# A two-helix minibinder on methylthioribose kinase

A phenylalanine lies between the binder's two helices, its ring touched by both. It belongs to the target, methylthioribose kinase from Sporomusa acidovorans, shown here as what may be a single domain. All the structures and binding effects that follow are computed, and none is measured.

Target sequence: MAKTPGFKEWYLSSIMADTAAYAGTELIRRTVGMAQVKDVTTIADEDKRAFAERVNILCAKDYIMNRTAFLKGEDFVAAVKAASAKA

Starting binder, 67 residues: MEDPLLSPEMIGLKPAAVGILADPVVKIIIEMDDDDDDDDDYEELLEELAEEVDKWMDKAEEILEKT

This is the structural model for those sequences.
Amino acid sequence: MAKTPGFKEWYLSSIMADTAAYAGTELIRRTVGMAQVKDVTTIADEDKRAFAERVNILCAKDYIMNRTAFLKGEDFVAAVKAASAKA
Amino acid sequence: MEDPLLSPEMIGLKPAAVGILADPVVKIIIEMDDDDDDDDDYEELLEELAEEVDKWMDKAEEILEKT
């Protein structure tokens, strides 16, 4: 049997999907900004930065491509965890 | 394309939600800087992110119920 959500529930999910899409876009924008910082004394920082950049990009892609699936805070967290595990 | 959705209050809240979510996520990922055995701290930061998102959603839900 199918369950039909009410108007308020439908609108709230629309807000969350928009939030996921915008957050993903901002993560990509922030990743480009992180790539501008360089220092010769931070080779280990470069490895950590590269990891963070991969996680950001994977997470942002998930937020944008699957935005209608992001309905609660735990959904957003799960995407960060999945991106971190694959990075 | 115009999006003449709902009350002005709800329209103004959508942009704020982006800042509330994106800033914490970027900070958590950047500060994950692997101290190698900070997986527990990483999990706590993610849980705090989920709580902030849930608080935001609760607030939006309250506004919807008023309208």

That ring is the target's Phe76, on a mostly helical surface with Lys8 and Tyr11 at one end and Phe51 and Ala52 at the other. Each design mutates the binder and is compared with the incumbent, the best design so far.

## The Phe76 patch and the ends of the site

The first design changes Leu21 to Glu, Val53 to Glu and Leu64 to Met. Leu21 rests on the target's Thr19, Ala23 and Phe76, Val53 on Gly73 and Phe76, and Leu64 on Tyr11 and Leu12, with a backbone hydrogen bond to Lys8. The mutations leave the predicted hold on the target far looser than the incumbent's. No reliable pose emerges. Burying two carboxylates beside an aromatic ring is a plausible cause, though no mutation is tested alone.

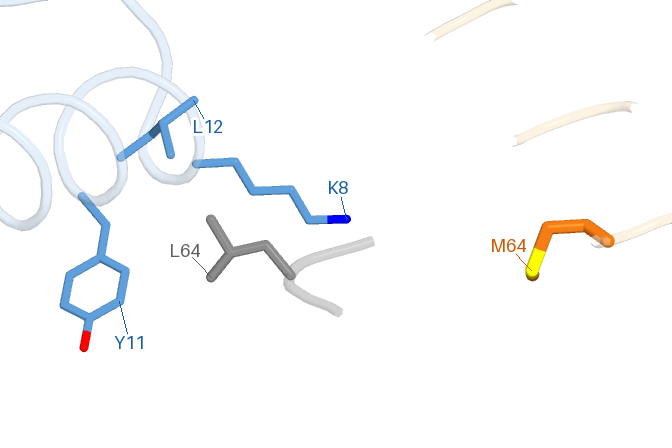
Leu64 to Met, laid onto the earlier pose near Lys8, Tyr11 and Leu12, with the old side chain gray, the new one orange and target residues blue. The close-ups each come from a single predicted structure, whose polar contacts are dashed; the text follows the consensus of the predictions, so the two can differ.

Next come Met10 to Leu and Ile29 to Thr. Met10 touches the target's Tyr11, and Ile29 lies against Ala52, Val55 and Asn56. This variant is expected to bind on par with the incumbent. Leu10 only grazes Tyr11, while Thr29 keeps its neighbors and hydrogen bonds to Asn56, so a small loss and a small gain may cancel.

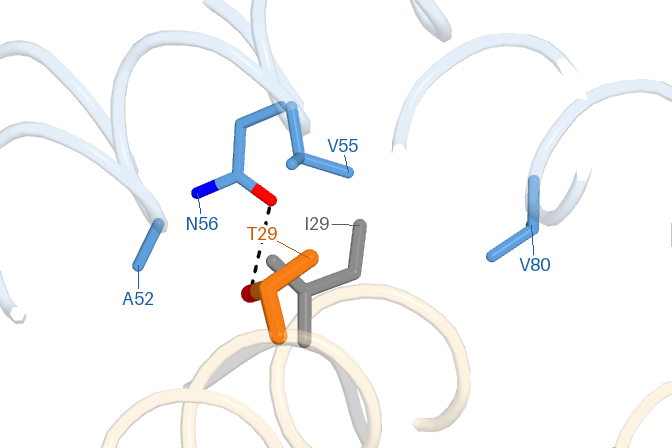
Ile29 to Thr, with the target's Ala52, Val55, Asn56 and Val80.

## The first helix along Thr19 and Tyr22

Val18, which leans on the target's Tyr22, is changed to Leu. As modelled, this leaves the binder holding the target about as tightly. Leucine meets the same ring, and its extra carbon finds no new partner.

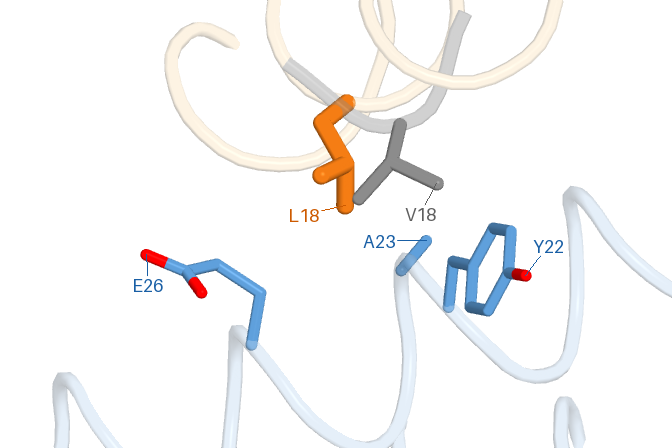
Val18 to Leu, with the target's Tyr22, Ala23 and Glu26.

Lys14 to Met is paired with Leu21 to Ala. Lys14 touches the target's Ile15 and forms a salt bridge with Asp18, while Leu21 spans Thr19, Ala23 and Phe76. If both were made, binding would be expected to stay much the same. Met14 turns to Tyr22, and Ala21 retains only Phe76. The binder's Trp56 gains a hydrogen bond to the target's Thr19, which may offset the lost contacts.

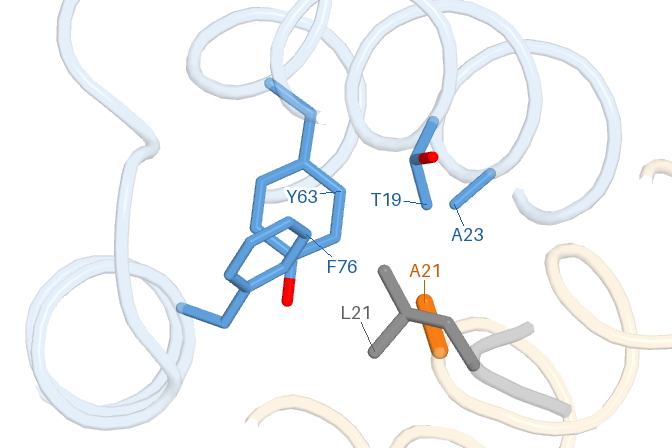
Leu21 to Ala, with the target's Thr19, Ala23, Tyr63 and Phe76.

The following design takes Ala17, which sits on the target's Thr19, to Leu. The predicted hold stays about as it was. Leu17 still covers Thr19, and the binder's Val18 now reaches it as Leu21 lets go. The extra bulk seems mainly to redistribute the packing.

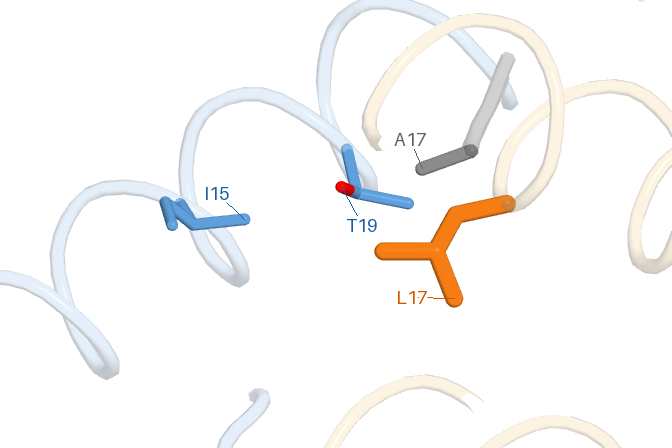
Ala17 to Leu, with the target's Ile15 and Thr19.

## The opening loop and the Tyr11 end

Leu5 to Ile comes with Glu43 to Leu. Leu5 contacts the target's Tyr11, and Glu43 just brushes Lys81. The variant shows computed binding level with the incumbent's. Ile5 shifts to Phe7 and Leu43 finds no lasting partner, suggesting that these edge positions have some freedom.

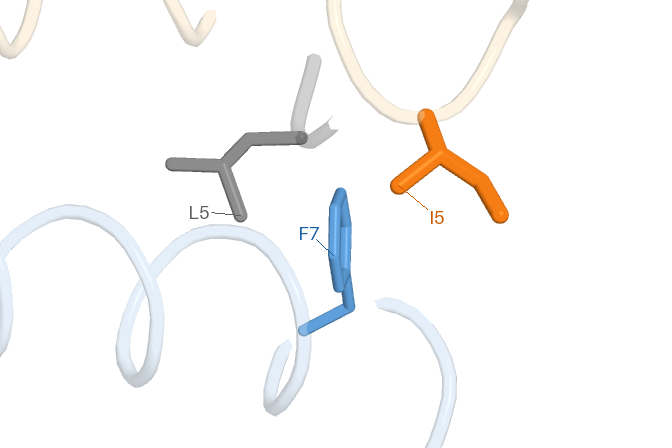
Leu5 to Ile near the target's Phe7, with the old binder laid onto the new pose.

Another design combines Leu6 to Phe with Leu64 to Arg. Leu6 has no stable contact, whereas Leu64 lies against the target's Tyr11 and Leu12. The pair is predicted to leave the binder attached less tightly, and the model cannot place it with confidence. Arginine may suit a nonpolar patch beside the positive Lys8 poorly, but the new phenylalanine could also be responsible.

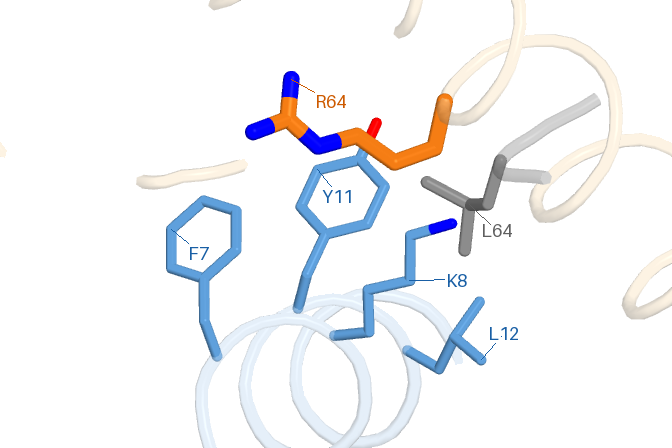
Leu64 to Arg, with the target's Phe7, Lys8, Tyr11 and Leu12.

## The Arg30 and Ala52 side

Val26 to Leu is joined by Ile29 to Val. Val26 rests on the target's Arg30, and Ile29 on Ala52, Val55 and Asn56. With these mutations, binding would be expected to improve, and both are carried forward. Leu26 stays on Arg30, and Val29 keeps Ala52 and Asn56. On the second helix, Leu49 reaches the target's Phe76, Val53 reaches Lys72 and Trp56 hydrogen bonds to Thr19. The pair may let the whole binder seat more closely.

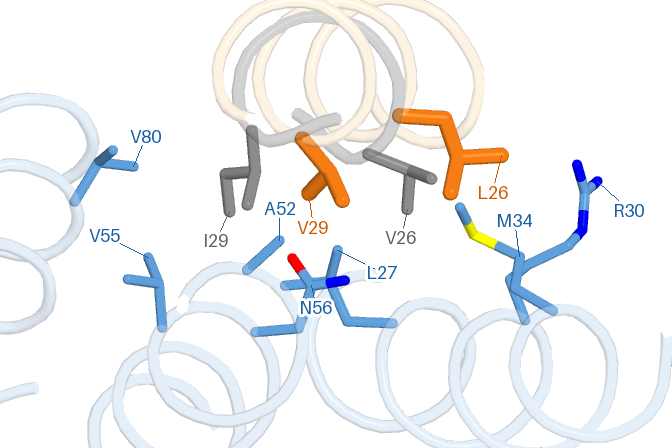
Ile29 to Val and Val26 to Leu, with target residues including Leu27, Arg30, Ala52, Val55 and Asn56.

## Contacts along both helices

On the new incumbent, Ala17 to Leu is combined with Leu64 to Ala. Ala17 now touches the target's Thr19 and Tyr22, and Leu64 covers Lys8, Tyr11 and Leu12. The predicted hold is looser. Leu17 loses Tyr22, Ala64 hardly reaches Lys8, and the binder's Trp56 gives up the target's Met16 and Thr19. A new salt bridge from the binder's Glu61 to Lys8 apparently cannot make up for this.

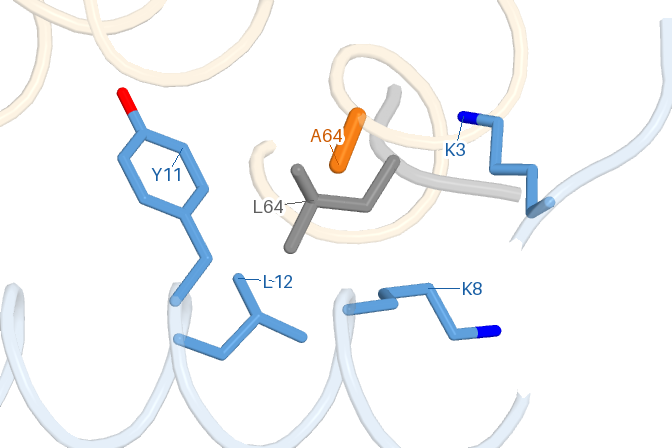
Leu64 to Ala, with the target's Lys3, Lys8, Tyr11 and Leu12.

Then come Glu2 to Asp and Ala50 to Leu. Glu2 has no settled partner, and Ala50 faces the target's Gly73. This variant will presumably match the incumbent. Asp2 stays free, while Leu50 extends to Glu74 and Val77. There is room for a larger side chain here, but the added contact brings no evident benefit.

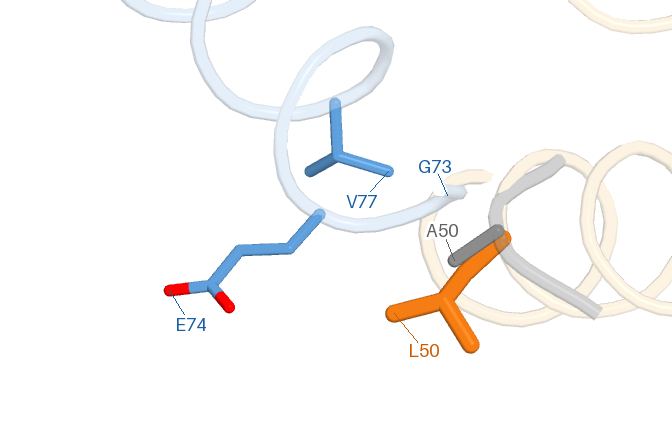
Ala50 to Leu, with the target's Gly73, Glu74 and Val77.

Glu2 to Gly accompanies Leu49 to Gly. Unlike the unengaged Glu2, Leu49 presses on the target's Phe76 and Val77. As modelled, these mutations leave the binder less tightly bound, and no dependable pose is found. Gly49 is the likelier cause, since glycine both removes a nonpolar side chain and tends to destabilize a helix.

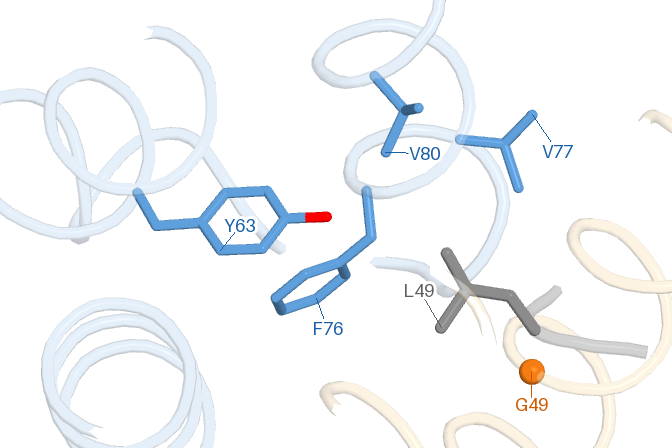
Leu49 to Gly, with the target's Tyr63, Phe76, Val77 and Val80.

Ala17 to Leu now returns alone, replacing the methyl group that meets the target's Thr19 and Tyr22. If it were made, binding would be expected to suffer. Leu17 trades Tyr22 for Met16, and the binder's Leu21, Val29 and Val53 lose Thr19, Asn56 and Lys72, respectively. Bulk that the starting binder tolerates seems to disturb this incumbent's seating. The mutation could also account for the loss when it is paired with Ala64.

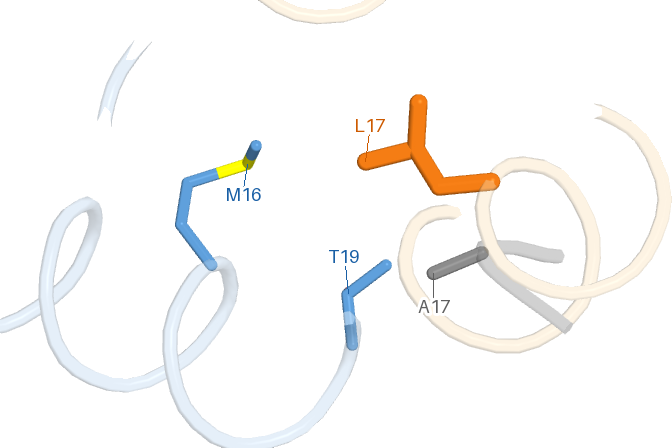
Ala17 to Leu near the target's Met16 and Thr19, with the old binder laid onto the new pose.

Val18 to Ala is tried with Thr67 to Ala. Val18 touches the target's Tyr22, and the terminal Thr67 has no regular contact. The predicted grip remains about the same. Ala18 still reaches Tyr22, and the backbone of Ala67 hydrogen bonds to Lys8. As with leucine earlier, size at position 18 appears to matter little.

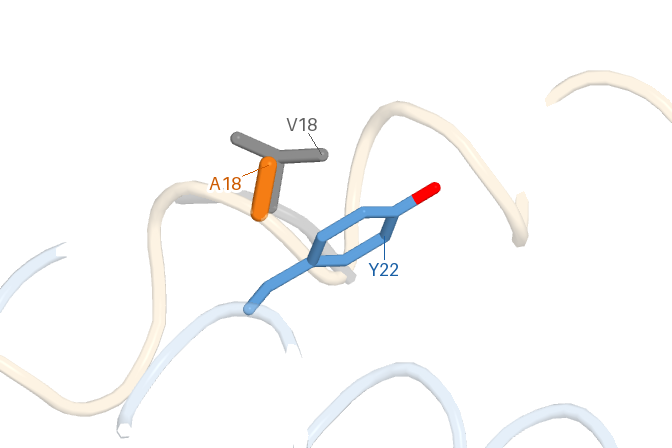
Val18 to Ala, with the target's Tyr22.

The next pair is Lys14 to Leu and Leu21 to Met. In this incumbent, Lys14 lies along the target's Tyr11 and Ile15, hydrogen bonds to Ser14 and forms a salt bridge with Asp18. Leu21 touches Thr19, Ala23 and Phe76. The variant is predicted to bind more weakly. Met21 preserves those contacts, but Leu14 only skims Ile15 and Thr19, and the binder's Trp56 loses its bond to Thr19. The lost polar contacts may contribute, although Met14 gives up the salt bridge in an earlier design without a net cost.

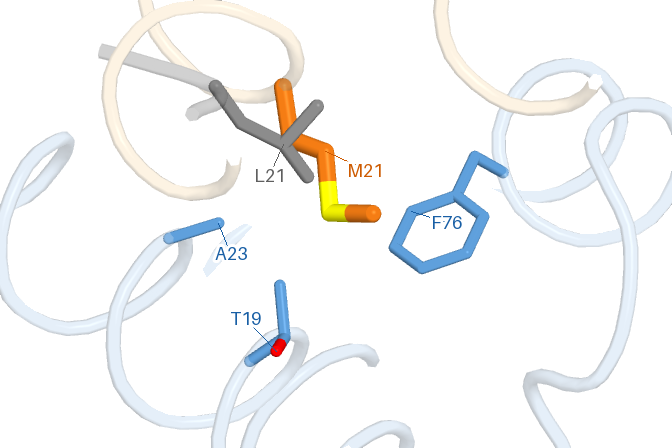
Leu21 to Met, with the target's Thr19, Ala23 and Phe76.

## The Phe51 edge

Asp33, which lies against the target's Ile43 and Lys48, is changed to Ala. This is predicted to leave the binder bound more tightly, and the design becomes the incumbent. Ala33 keeps Lys48 and settles onto Phe51 and Ala52, where a methyl group is likely easier to bury than a carboxylate. Farther along, the binder's Ile11 gains the target's Ile15, and Leu13 gains Asp18 and Thr19, while Lys14 loses its salt bridge.

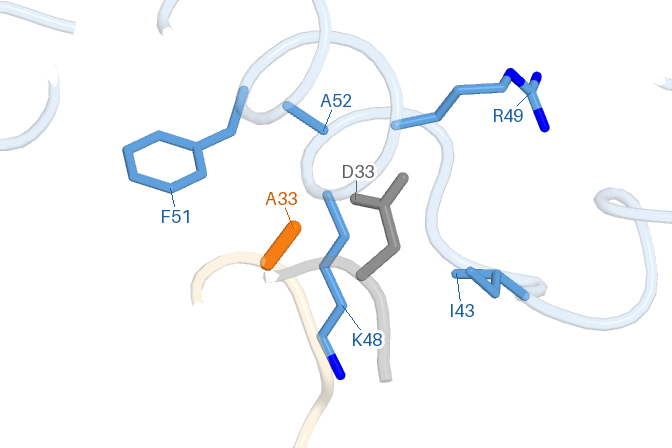
Asp33 to Ala, with the target's Ile43, Lys48, Arg49, Phe51 and Ala52.

## The surface around Met16

Lys14 to Arg arrives with Met57 to Tyr. Lys14 now rests on the target's Tyr22, and Met57 on Met16. With both made, the computed binding is strengthened, and both are kept. Arg14 stays on Tyr22, while Tyr57 spreads across Leu12, Met16, Leu71 and Lys72. A broad ring bridging these side chains is an attractive explanation, but arginine may contribute too.

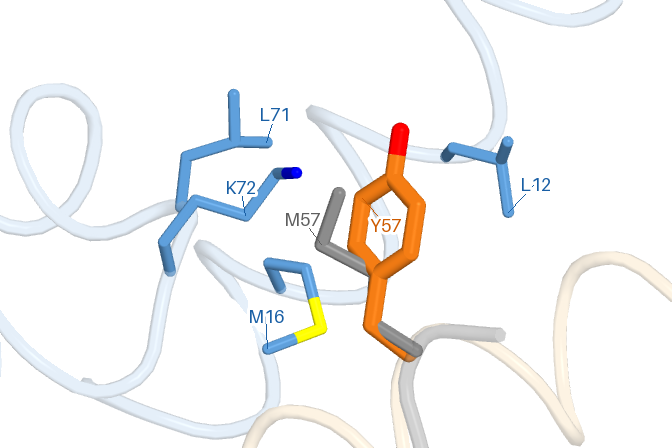
Met57 to Tyr, with the target's Leu12, Met16, Leu71 and Lys72.

Leu6 to Phe is now paired with Trp56 to Val. Here Leu6 touches the target's Phe7 and Tyr11, with a backbone hydrogen bond to the latter. Trp56 covers Ile15 and Met16 and hydrogen bonds to Thr19. The predicted hold is far looser than the incumbent's. Phe6 disengages, Val56 keeps only Met16, and the binder's Ile11 and Leu13 come off Ile15. Valine offers neither the broad surface of tryptophan nor its ring NH, though Phe6 may share the blame.

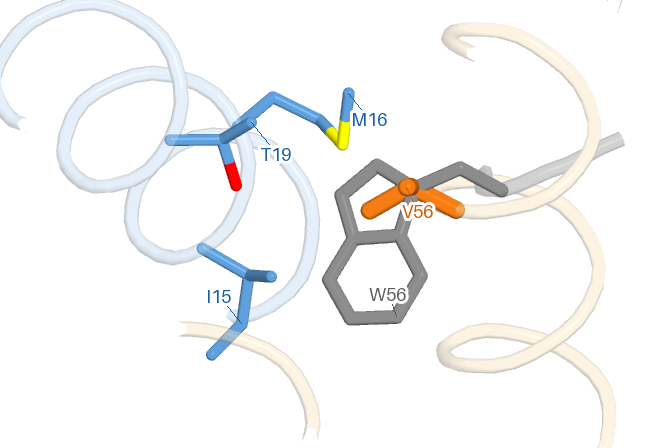
Trp56 to Val, with the target's Ile15, Met16 and Thr19.

## From Gly73 to Lys8

Ala50 to Gly goes with Leu64 to Lys. Ala50 sits on the target's Gly73, and Leu64 on Lys8 and Tyr11. This variant is expected to show weaker binding. Gly50 makes only glancing contact with Gly73 and Val77, and Lys64 leaves Tyr11 for a salt bridge with Glu9. An exposed ion pair may be poor compensation for lost packing, and glycine may also loosen the helix.

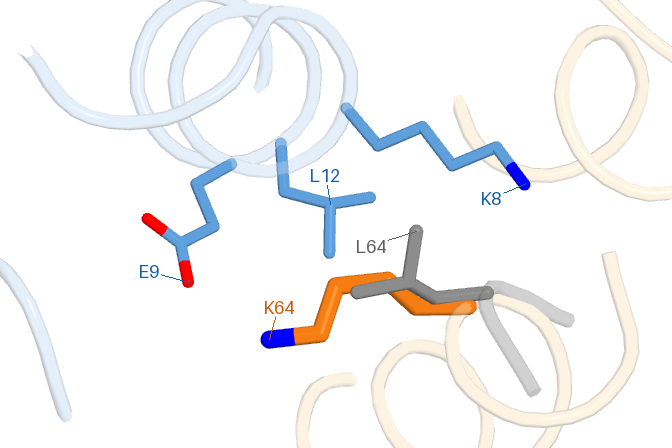
Leu64 to Lys near the target's Lys8, Glu9 and Leu12, with the old binder laid onto the new pose.

Leu21 to Ile, Ala50 to Ser and Leu64 to Val are made together. Leu21 contacts the target's Thr19, Ala23 and Phe76, Ala50 contacts Gly73, and Leu64 contacts Lys8 and Tyr11. As modelled, the mutations leave the binder gripping more tightly, and all are carried forward. Ile21 exchanges Thr19 for Tyr63, Ser50 stays on Gly73, and Val64 adds Leu12. The binder's Leu5 and Ala60 also gain Tyr11 and Ile15, respectively. The branched side chains may fit their nonpolar patches more snugly, but the credit cannot be divided.

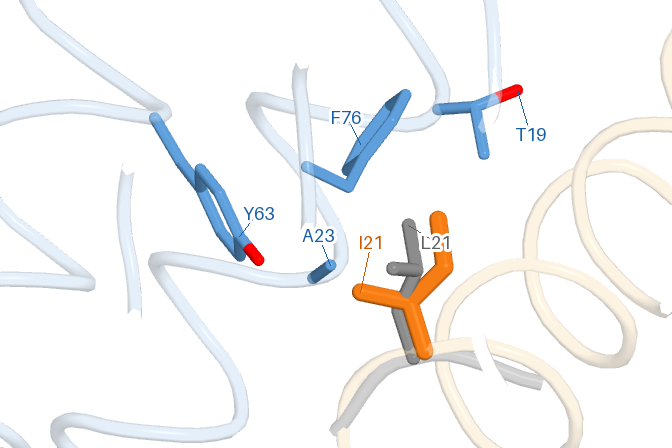
Leu21 to Ile, with the target's Thr19, Ala23, Tyr63 and Phe76.

## The whole interface

That last design is the best overall, with a confidently modelled interface and far stronger predicted binding than the start. It carries Arg14, Ile21, Leu26, Val29, Ala33, Ser50, Tyr57 and Val64.

Final binder: MEDPLLSPEMIGLRPAAVGIIADPVLKIVIEMADDDDDDDDYEELLEELSEEVDKWYDKAEEIVEKT

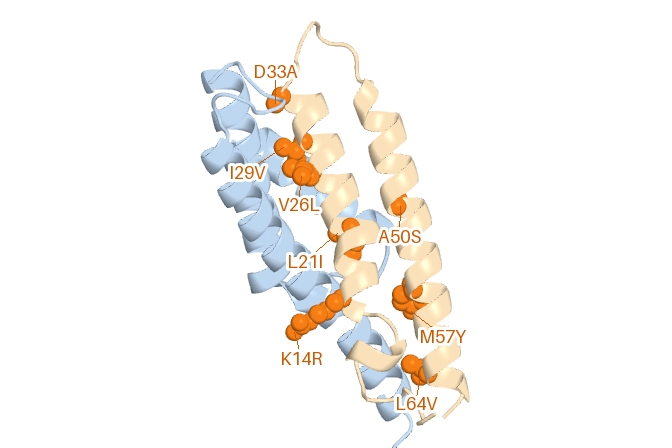
The final complex, with the target pale blue, the binder pale orange and the side chains that differ from the start as orange spheres.

The predictions favor a nonpolar center, with the binder's Ile21, Val25, Leu46, Leu49 and Val53 covering the target's surface around Phe76, Val77 and Val80. They favor large aromatics on the second helix: Trp56 on the target's Met16 and bonded to Thr19, and Tyr57 reaching from Leu12 to Lys72. Toward the ends, they favor Leu26 on the target's Arg30, compact Val29 and Ala33 by Ala52 and Phe51, and Val64 on Tyr11 and Leu12. Salt bridges line the rim, from the binder's Asp23, Asp34 and Glu65 to the target's Arg30, Lys48 and Lys8.

The clearest single lessons are to prefer alanine over aspartate at binder position 33 and to keep position 17 small, while positions 18 and 50 accept some range of sizes. On the less certain evidence of combined mutations, the predictions argue against acidic residues at 21 and 53, glycine at 49 or 50, phenylalanine at 6, a small residue at 56 and a positive charge at 64.